Engineer: What surface does this minibinder cover on its target, an HTH arsR-type domain-containing protein from the Parcubacteria group?

Target: MRILKLERVFKALANRRRLEILDYLSKRGSATVGDIAIHLDLSLKATSRHVTKLANAGLIDRMQAGTYMFYHLAPNAGLLVNQILLTPYSTE

Starting binder: MSEKIEKHYDYLEEKKEELLKEFKGYKNLKVFTGLGPGYDKKKGTVDLLIIIMFTDPKTNKEKQLVLGAKVDLSKDPKEQPLELKEIKEN

Structure prediction before any mutation:
């Protein structure tokens, strides 16, 4: 059970654009699909697919405000994302 | 143009700072800003969004104000008369 969940998380992380989205959200706090699309220079459709994959893996959550959706790092995923982004991958 | 887009994000940050000051003292105050999903890359138009959240001192419940204005990202935000209006929640 824990290993299958971990596989889903790593599969969602194995994409440059999704890592960029996570990095952006970790710094900005929350953002709309419009913000993410502009920041990554992607179409709204492509951005929505990436966001959906991250949400399905439990890495991001959404907050509804009126008819608009804001996305942010899921509570526990913030610690994981910070470890991944801040951990040196080699000794220098 | 990314420079003109950056000016609109600067404008949003300026308004966020103004609102944080205006609502100073409200409990659990949070202000969020962003661009709406209606970005028309061809025309360069989009909704600017500001969400203000706080605990209403009269009801002790969370209150949310959703403000928006349609803007042309190709123009300076100060050259556009922007009326941030409360958007009805669904």
């Amino acid at each position: 059970m824990r290993i299958l969940k971990l596989e889903r998380v790593f599969k969602a992380l194995a994409n440059r654009r999704r890592l960029e989205i996570l990095d952006y959200l970790s710094k900005r706090g929350s953002a709309t699909v419009g913000d993410i699309a502009i920041h990554l220079d992607l179409s709204l459709k492509a951005t929505s697919r990436h966001v959906t994959k991250l949400a399905n893996a439990g890495l991001i959550d959404r907050m509804q405000a009126g008819t608009y959706m804001f996305y942010h790092l899921a509570p526990n995923a913030g610690l994981l994302v910070n470890q991944i982004l801040l951990t040196p991958y080699s000794t220098e | 143009m990314s420079e003109k887009i950056e000016k609109h994000y600067d404008y949003l940050e300026e308004k966020k700072e103004e609102l944080l000051k205006e609502f100073k003292g409200y409990k659990n105050l949070k202000v969020f800003t962003g661009l709406g999903p209606g970005y028309d890359k061809k025309k360069g138009t989009v909704d600017l969004l500001i969400i203000i959240m706080f605990t209403d001192p009269k009801t002790n419940k969370e209150k949310q104000l959703v403000l928006g204005a349609k803007v042309d990202l190709s123009k300076d935000p100060k050259e556009q008369p922007l009326e941030l209006k409360e958007i009805k929640e669904n």

Analyst: It covers a helical patch bearing target Arg28, Asp35 and Ile38, and strands bearing Met63, Ala65, Tyr68 and Phe70. All structures and binding outcomes here are computed, not measured.

Engineer: Do binder changes Leu35 to Met and Thr55 to Ile improve affinity?

Analyst: Yes, predicted affinity improves, making this mutant the running best. Like leucine, Met35 packs against target Ile38 while its backbone hydrogen-bonds to target Thr32 and Asp35. Position 55 makes no steady contact either way, so the contacts don't explain the gain.

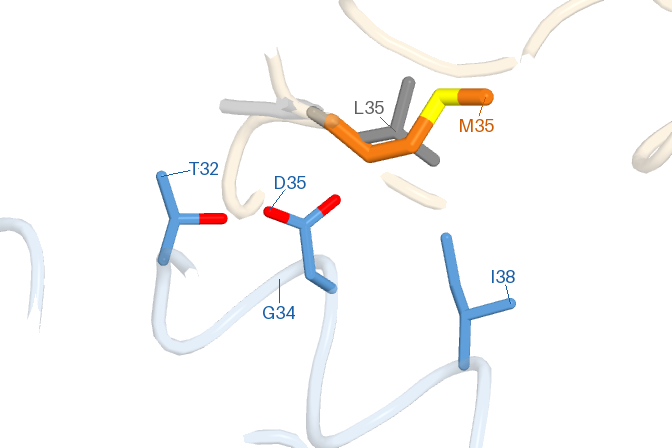
Leu35 to Met near target Thr32, Asp35 and Ile38, with the old side chain gray, the new orange and the target blue. The close-ups each come from a single predicted structure, whose polar contacts are dashed; a bond that most other predictions lack is treated as absent in the text.

Engineer: Do Lys41 to Leu, Leu49 to Asp and Met53 to Trp sacrifice binding strength?

Analyst: Yes, predicted strength falls. Trp53 rests against target Met63 and Ala65, but Lys41's salt bridge to target Asp41 disappears, and Asp49 puts a probably unfavorable charge against target Tyr68.

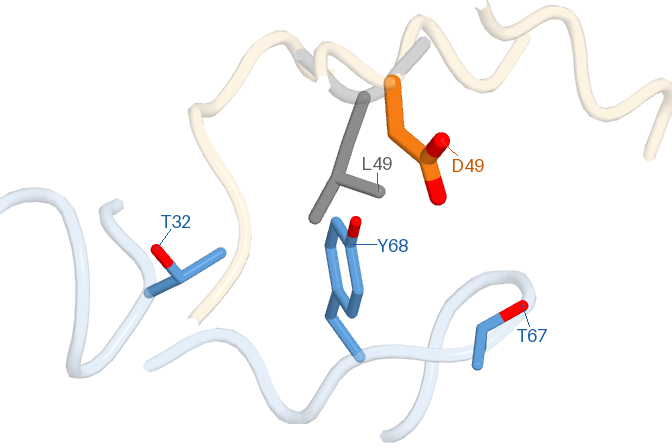
Leu49 to Asp near target Tyr68.

Engineer: True or false: relative to the running best, Met35 to Gln with Leu49 to Met would favor binding.

Analyst: False; predicted binding is far worse, with no reliable pose. Polar glutamine may suit target Ile38 poorly, though neither change is isolated.

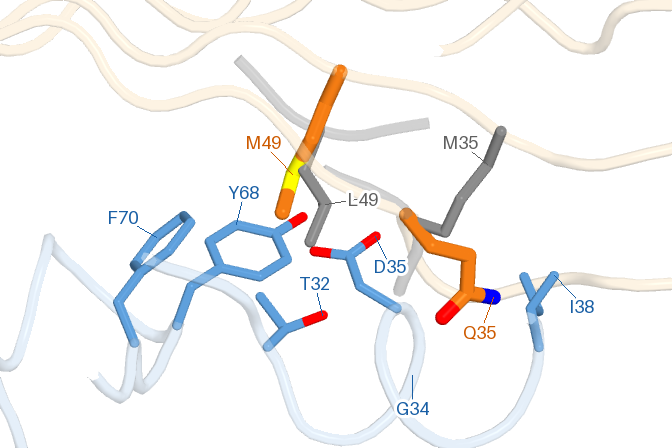
Met35 to Gln and Leu49 to Met near target Ile38 and Tyr68.

Engineer: Do Met35 to Ala and Leu49 to Pro leave affinity intact?

Analyst: No, predicted affinity drops. Ala35 keeps the backbone hydrogen bonds but touches target Gly34 and Asp35 instead of Ile38. Pro49 still meets target Tyr68, yet may strain its own strand.

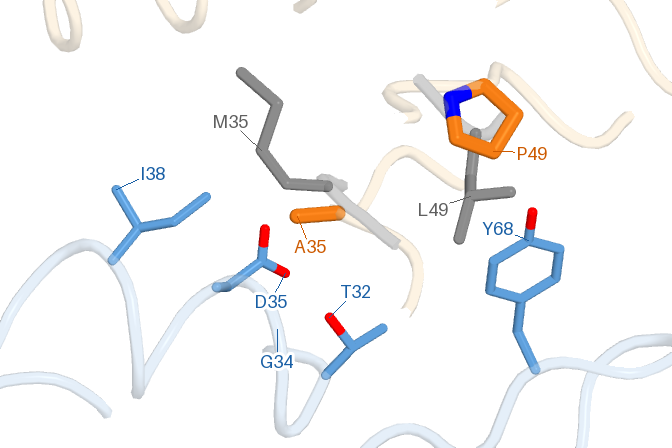
Met35 to Ala and Leu49 to Pro near target Ile38 and Tyr68.

Engineer: Can you tell me whether Tyr9 to Ile, Thr33 to Trp and Gly34 to Ala improve affinity?

Analyst: They don't; predicted affinity drops sharply, and the binder's placement is uncertain. Isoleucine cannot replace Tyr9's hydrogen bond to target Asp35, and the other changes may crowd the strand beside target Arg28.

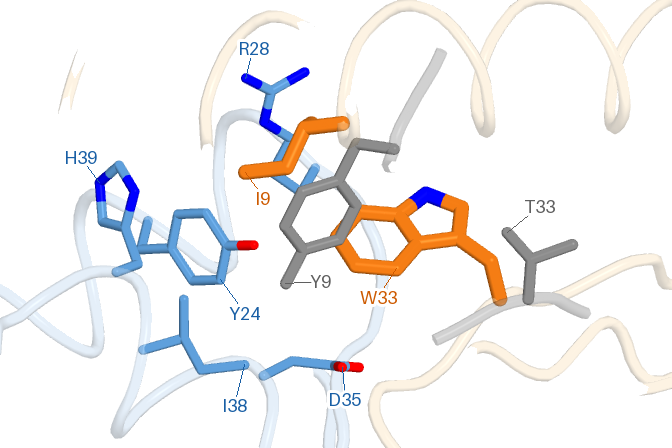
Thr33 to Trp and Tyr9 to Ile near target Arg28 and Asp35.

Engineer: Do Gly34 to Asp and Leu49 to Gln cost binding strength?

Analyst: Yes, a great deal in the model. They add hydrogen bonds to target Thr32 and Tyr68, respectively, but Asp34 sits near target Asp35, suggesting charge repulsion. The bonds from Tyr9 to target Asp35 and Met35 to target Thr32 are lost.

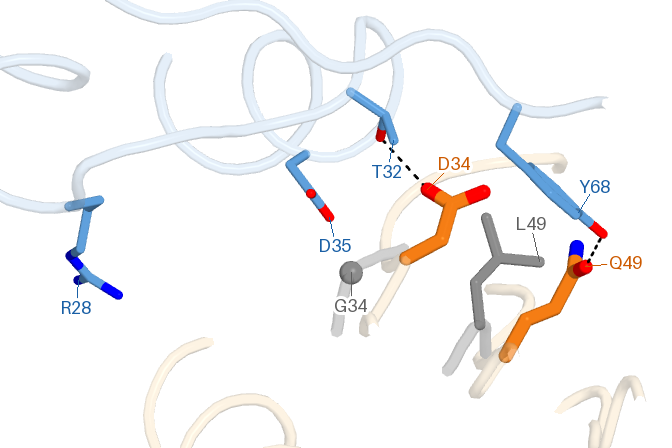
Gly34 to Asp and Leu49 to Gln near target Thr32, Asp35 and Tyr68.

Engineer: True or false: Met35 to Asn with Met53 to Tyr would favor binding.

Analyst: False; it is predicted to disfavor binding strongly. Without a dependable pose, I can only infer that short, polar asparagine covers target Ile38 poorly. Met53 only grazes target Ala65 beforehand.

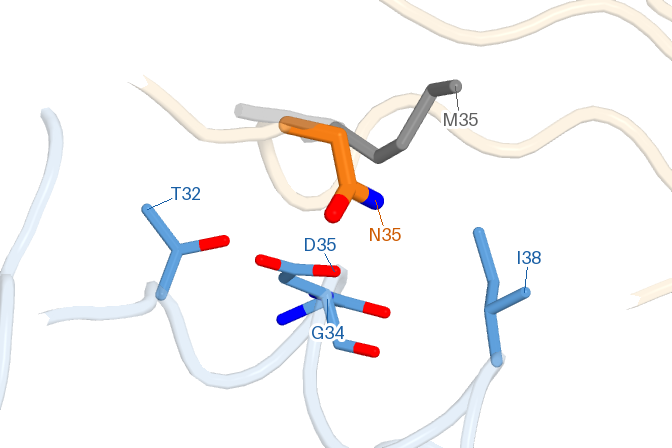
Met35 to Asn near target Asp35 and Ile38.

Engineer: Is affinity intact after Tyr9 to Phe, Met35 to Asn and Ile51 to Val?

Analyst: No, predicted affinity plunges, and no convincing complex forms. Phe9 lacks the hydroxyl for bonding to target Asp35, Asn35 is again polar, and Val51 shortens a side chain facing target Ala65, Tyr68 and Phe70. Any could contribute.

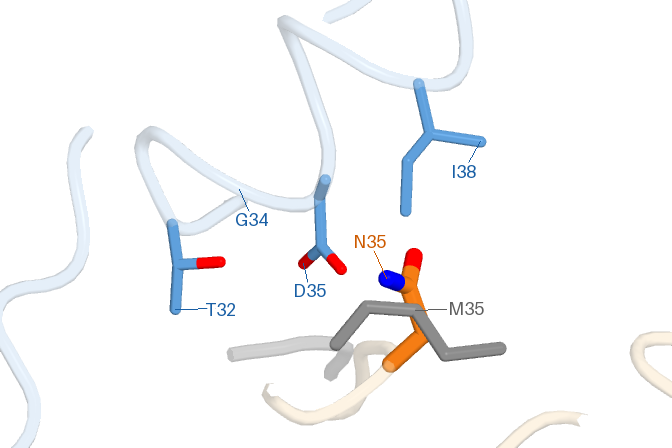
Met35 to Asn near target Thr32 and Ile38.

Engineer: Would Ile5 to Asp, Gly34 to Arg and Tyr39 to His improve affinity?

Analyst: No, computed affinity drops steeply, leaving the pose unresolved. Ile5 and Tyr39 both lie against target Ile38 in the running best, so the changes may spoil that hydrophobic cover, while arginine may not fit at 34.

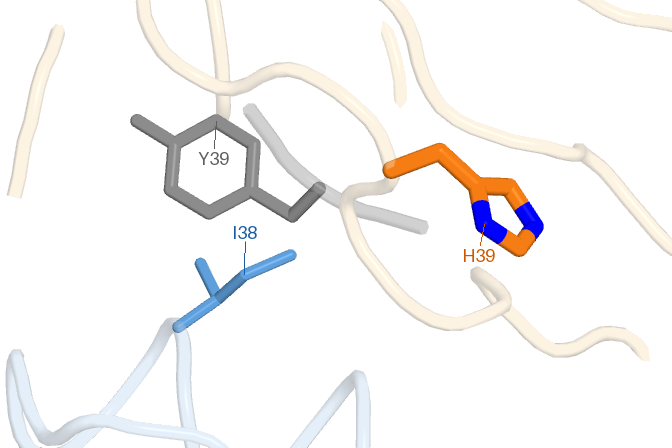
Tyr39 to His near target Ile38, laid onto the earlier design's pose.

Engineer: Do Leu49 to Val and Glu86 to Asp sacrifice strength?

Analyst: No, predicted strength is about the same, and the running best stays. Val49 touches target Phe70 as well as Tyr68, while the shorter Asp86 loses a hydrogen bond to target Thr67. These effects may cancel.

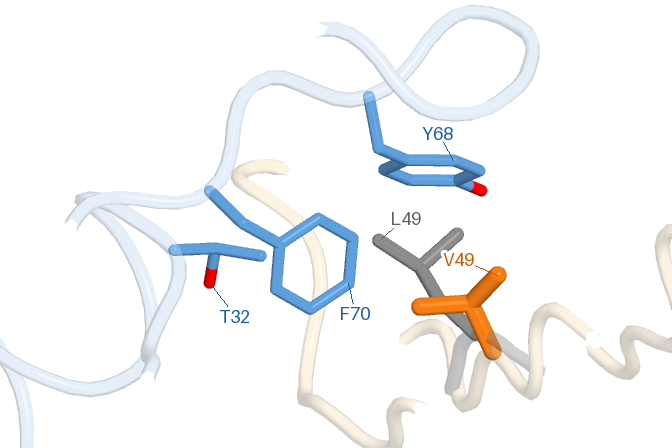
Leu49 to Val near target Tyr68 and Phe70.

Engineer: True or false: Phe32 to Ile, Leu49 to Val and Ile51 to Val would favor binding.

Analyst: True, as predicted by the model, and this becomes the running best. Ile32 trades target Met63 for Ser30, Val51 gives up target Tyr68, and all three now touch target Phe70. Met35 gains a backbone-to-backbone hydrogen bond with target Asp35. Smaller, beta-branched residues suit strands and may together let the sheet sit closer.

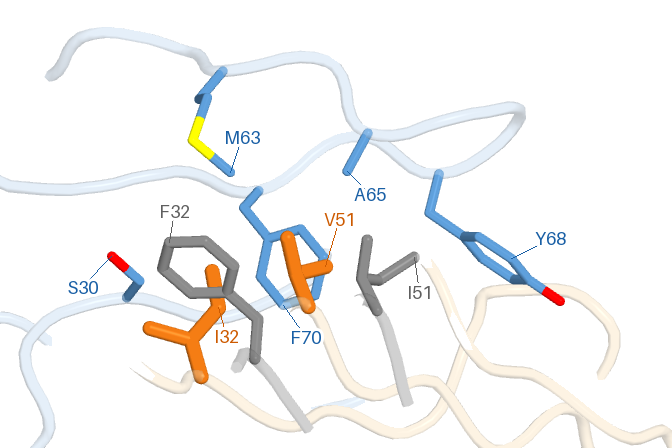
Phe32 to Ile and Ile51 to Val near target Ser30, Ala65 and Phe70.

Engineer: Do Thr33 to Tyr, Met35 to Gln and Val49 to Met leave affinity intact?

Analyst: No, predicted affinity falls heavily, with no trustworthy pose. The changes may disturb Thr33's backbone bond to target Arg28, or the packing against target Ile38, Tyr68 and Phe70.

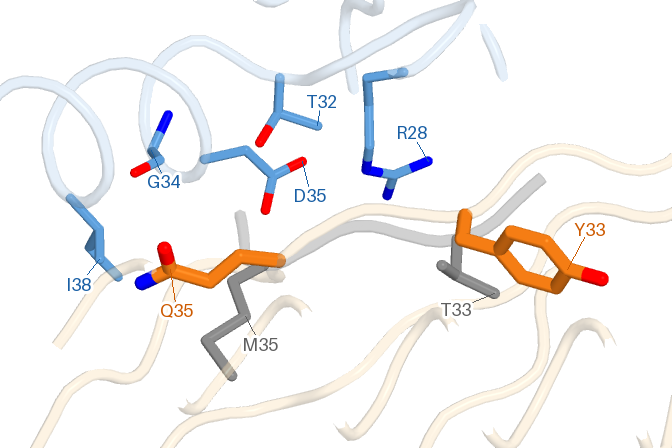
Met35 to Gln and Thr33 to Tyr near target Arg28 and Ile38.

Engineer: Do Tyr39 to Phe and Glu62 to Lys improve affinity?

Analyst: Yes, predicted affinity improves, and both carry into the running best. Tyr39 has no steady contact by now, Phe39 merely brushes target Leu44, and neither residue at 62 holds a contact, so the cause is unclear.

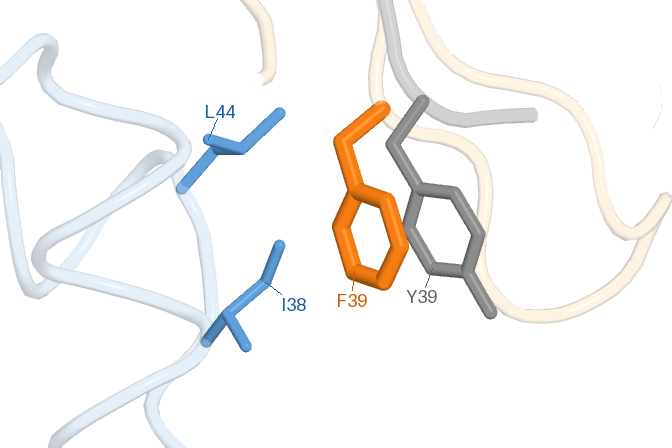
Tyr39 to Phe near target Ile38 and Leu44.

Engineer: Do Tyr9 to Phe, Lys30 to Arg and Ala69 to Glu sacrifice strength?

Analyst: Yes, the predicted loss is large. Phe9 leans on target Arg28 and loses the hydrogen bond to target Asp35. That is a plausible cause, since binder positions 30 and 69 have little contact before or after.

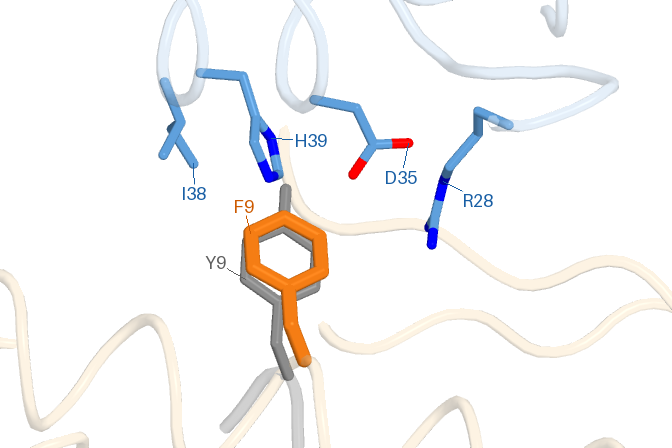
Tyr9 to Phe near target Arg28 and Asp35.

Engineer: True or false: Ile32 to Phe, Thr33 to Gly and Phe39 to Tyr would favor binding.

Analyst: False; modelled binding is far worse. The restored aromatics add packing, but position 33's backbone bond to target Arg28 disappears, as does Met35's backbone-to-backbone bond with target Asp35. Flexible glycine may loosen the strand.

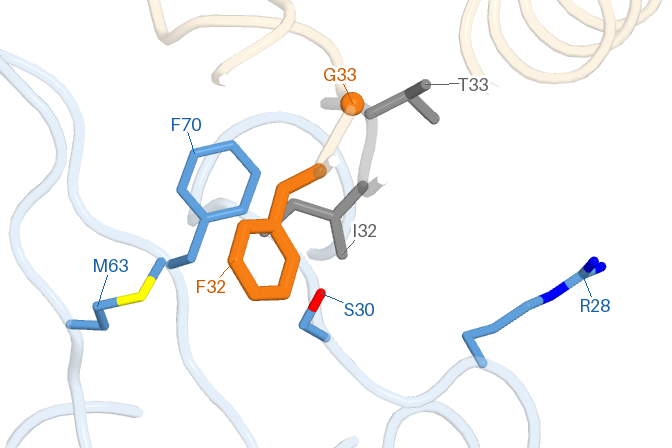
Ile32 to Phe and Thr33 to Gly near target Arg28 and Phe70.

Engineer: Do Gly34 to Leu and Glu86 to Arg leave affinity intact?

Analyst: No, predicted affinity drops greatly. Leu34 presses against target Thr32 and Phe70, which glycine only skims, and the pose shifts, suggesting crowding. Met35 loses a backbone bond to target Asp35, and position 86 loses its bond to target Gly66.

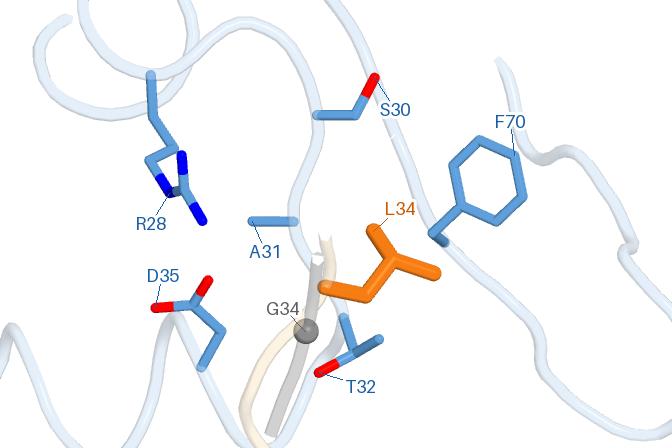
Gly34 to Leu near target Thr32, Asp35 and Phe70.

Engineer: Which design is best overall?

Analyst: The one carrying Ile32, Met35, Phe39, Val49, Val51, Ile55 and Lys62. It is predicted to bind far better than the start, with a confidently modelled interface.

Final binder: MSEKIEKHYDYLEEKKEELLKEFKGYKNLKVITGMGPGFDKKKGTVDLVIVIMFIDPKTNKKKQLVLGAKVDLSKDPKEQPLELKEIKEN

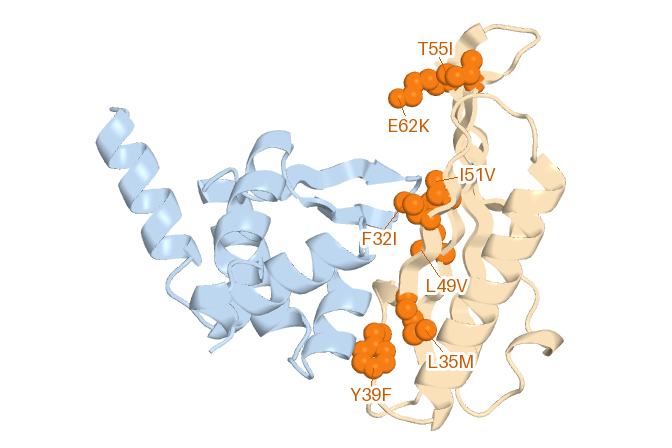
The final complex, with the target pale blue, the binder pale orange and changed side chains as orange spheres.

Engineer: What does this target want from a binder?

Analyst: The predictions favor a strand whose backbone at Thr33 and Met35 bonds to target Arg28, Thr32 and Asp35, with glycine at binder position 34 and Tyr9 also bonding to target Asp35. They favor hydrophobic Ile5 and Met35 over target Ile38, and compact, branched side chains at binder positions 32, 49 and 51 around target Tyr68 and Phe70.

They disfavor mutants with a side chain at 34, a small or polar residue at 35, no hydroxyl at 9, glycine or aromatics at 33, or polar residues or proline at 49. Every mutant combines changes, so these individual preferences remain inferences.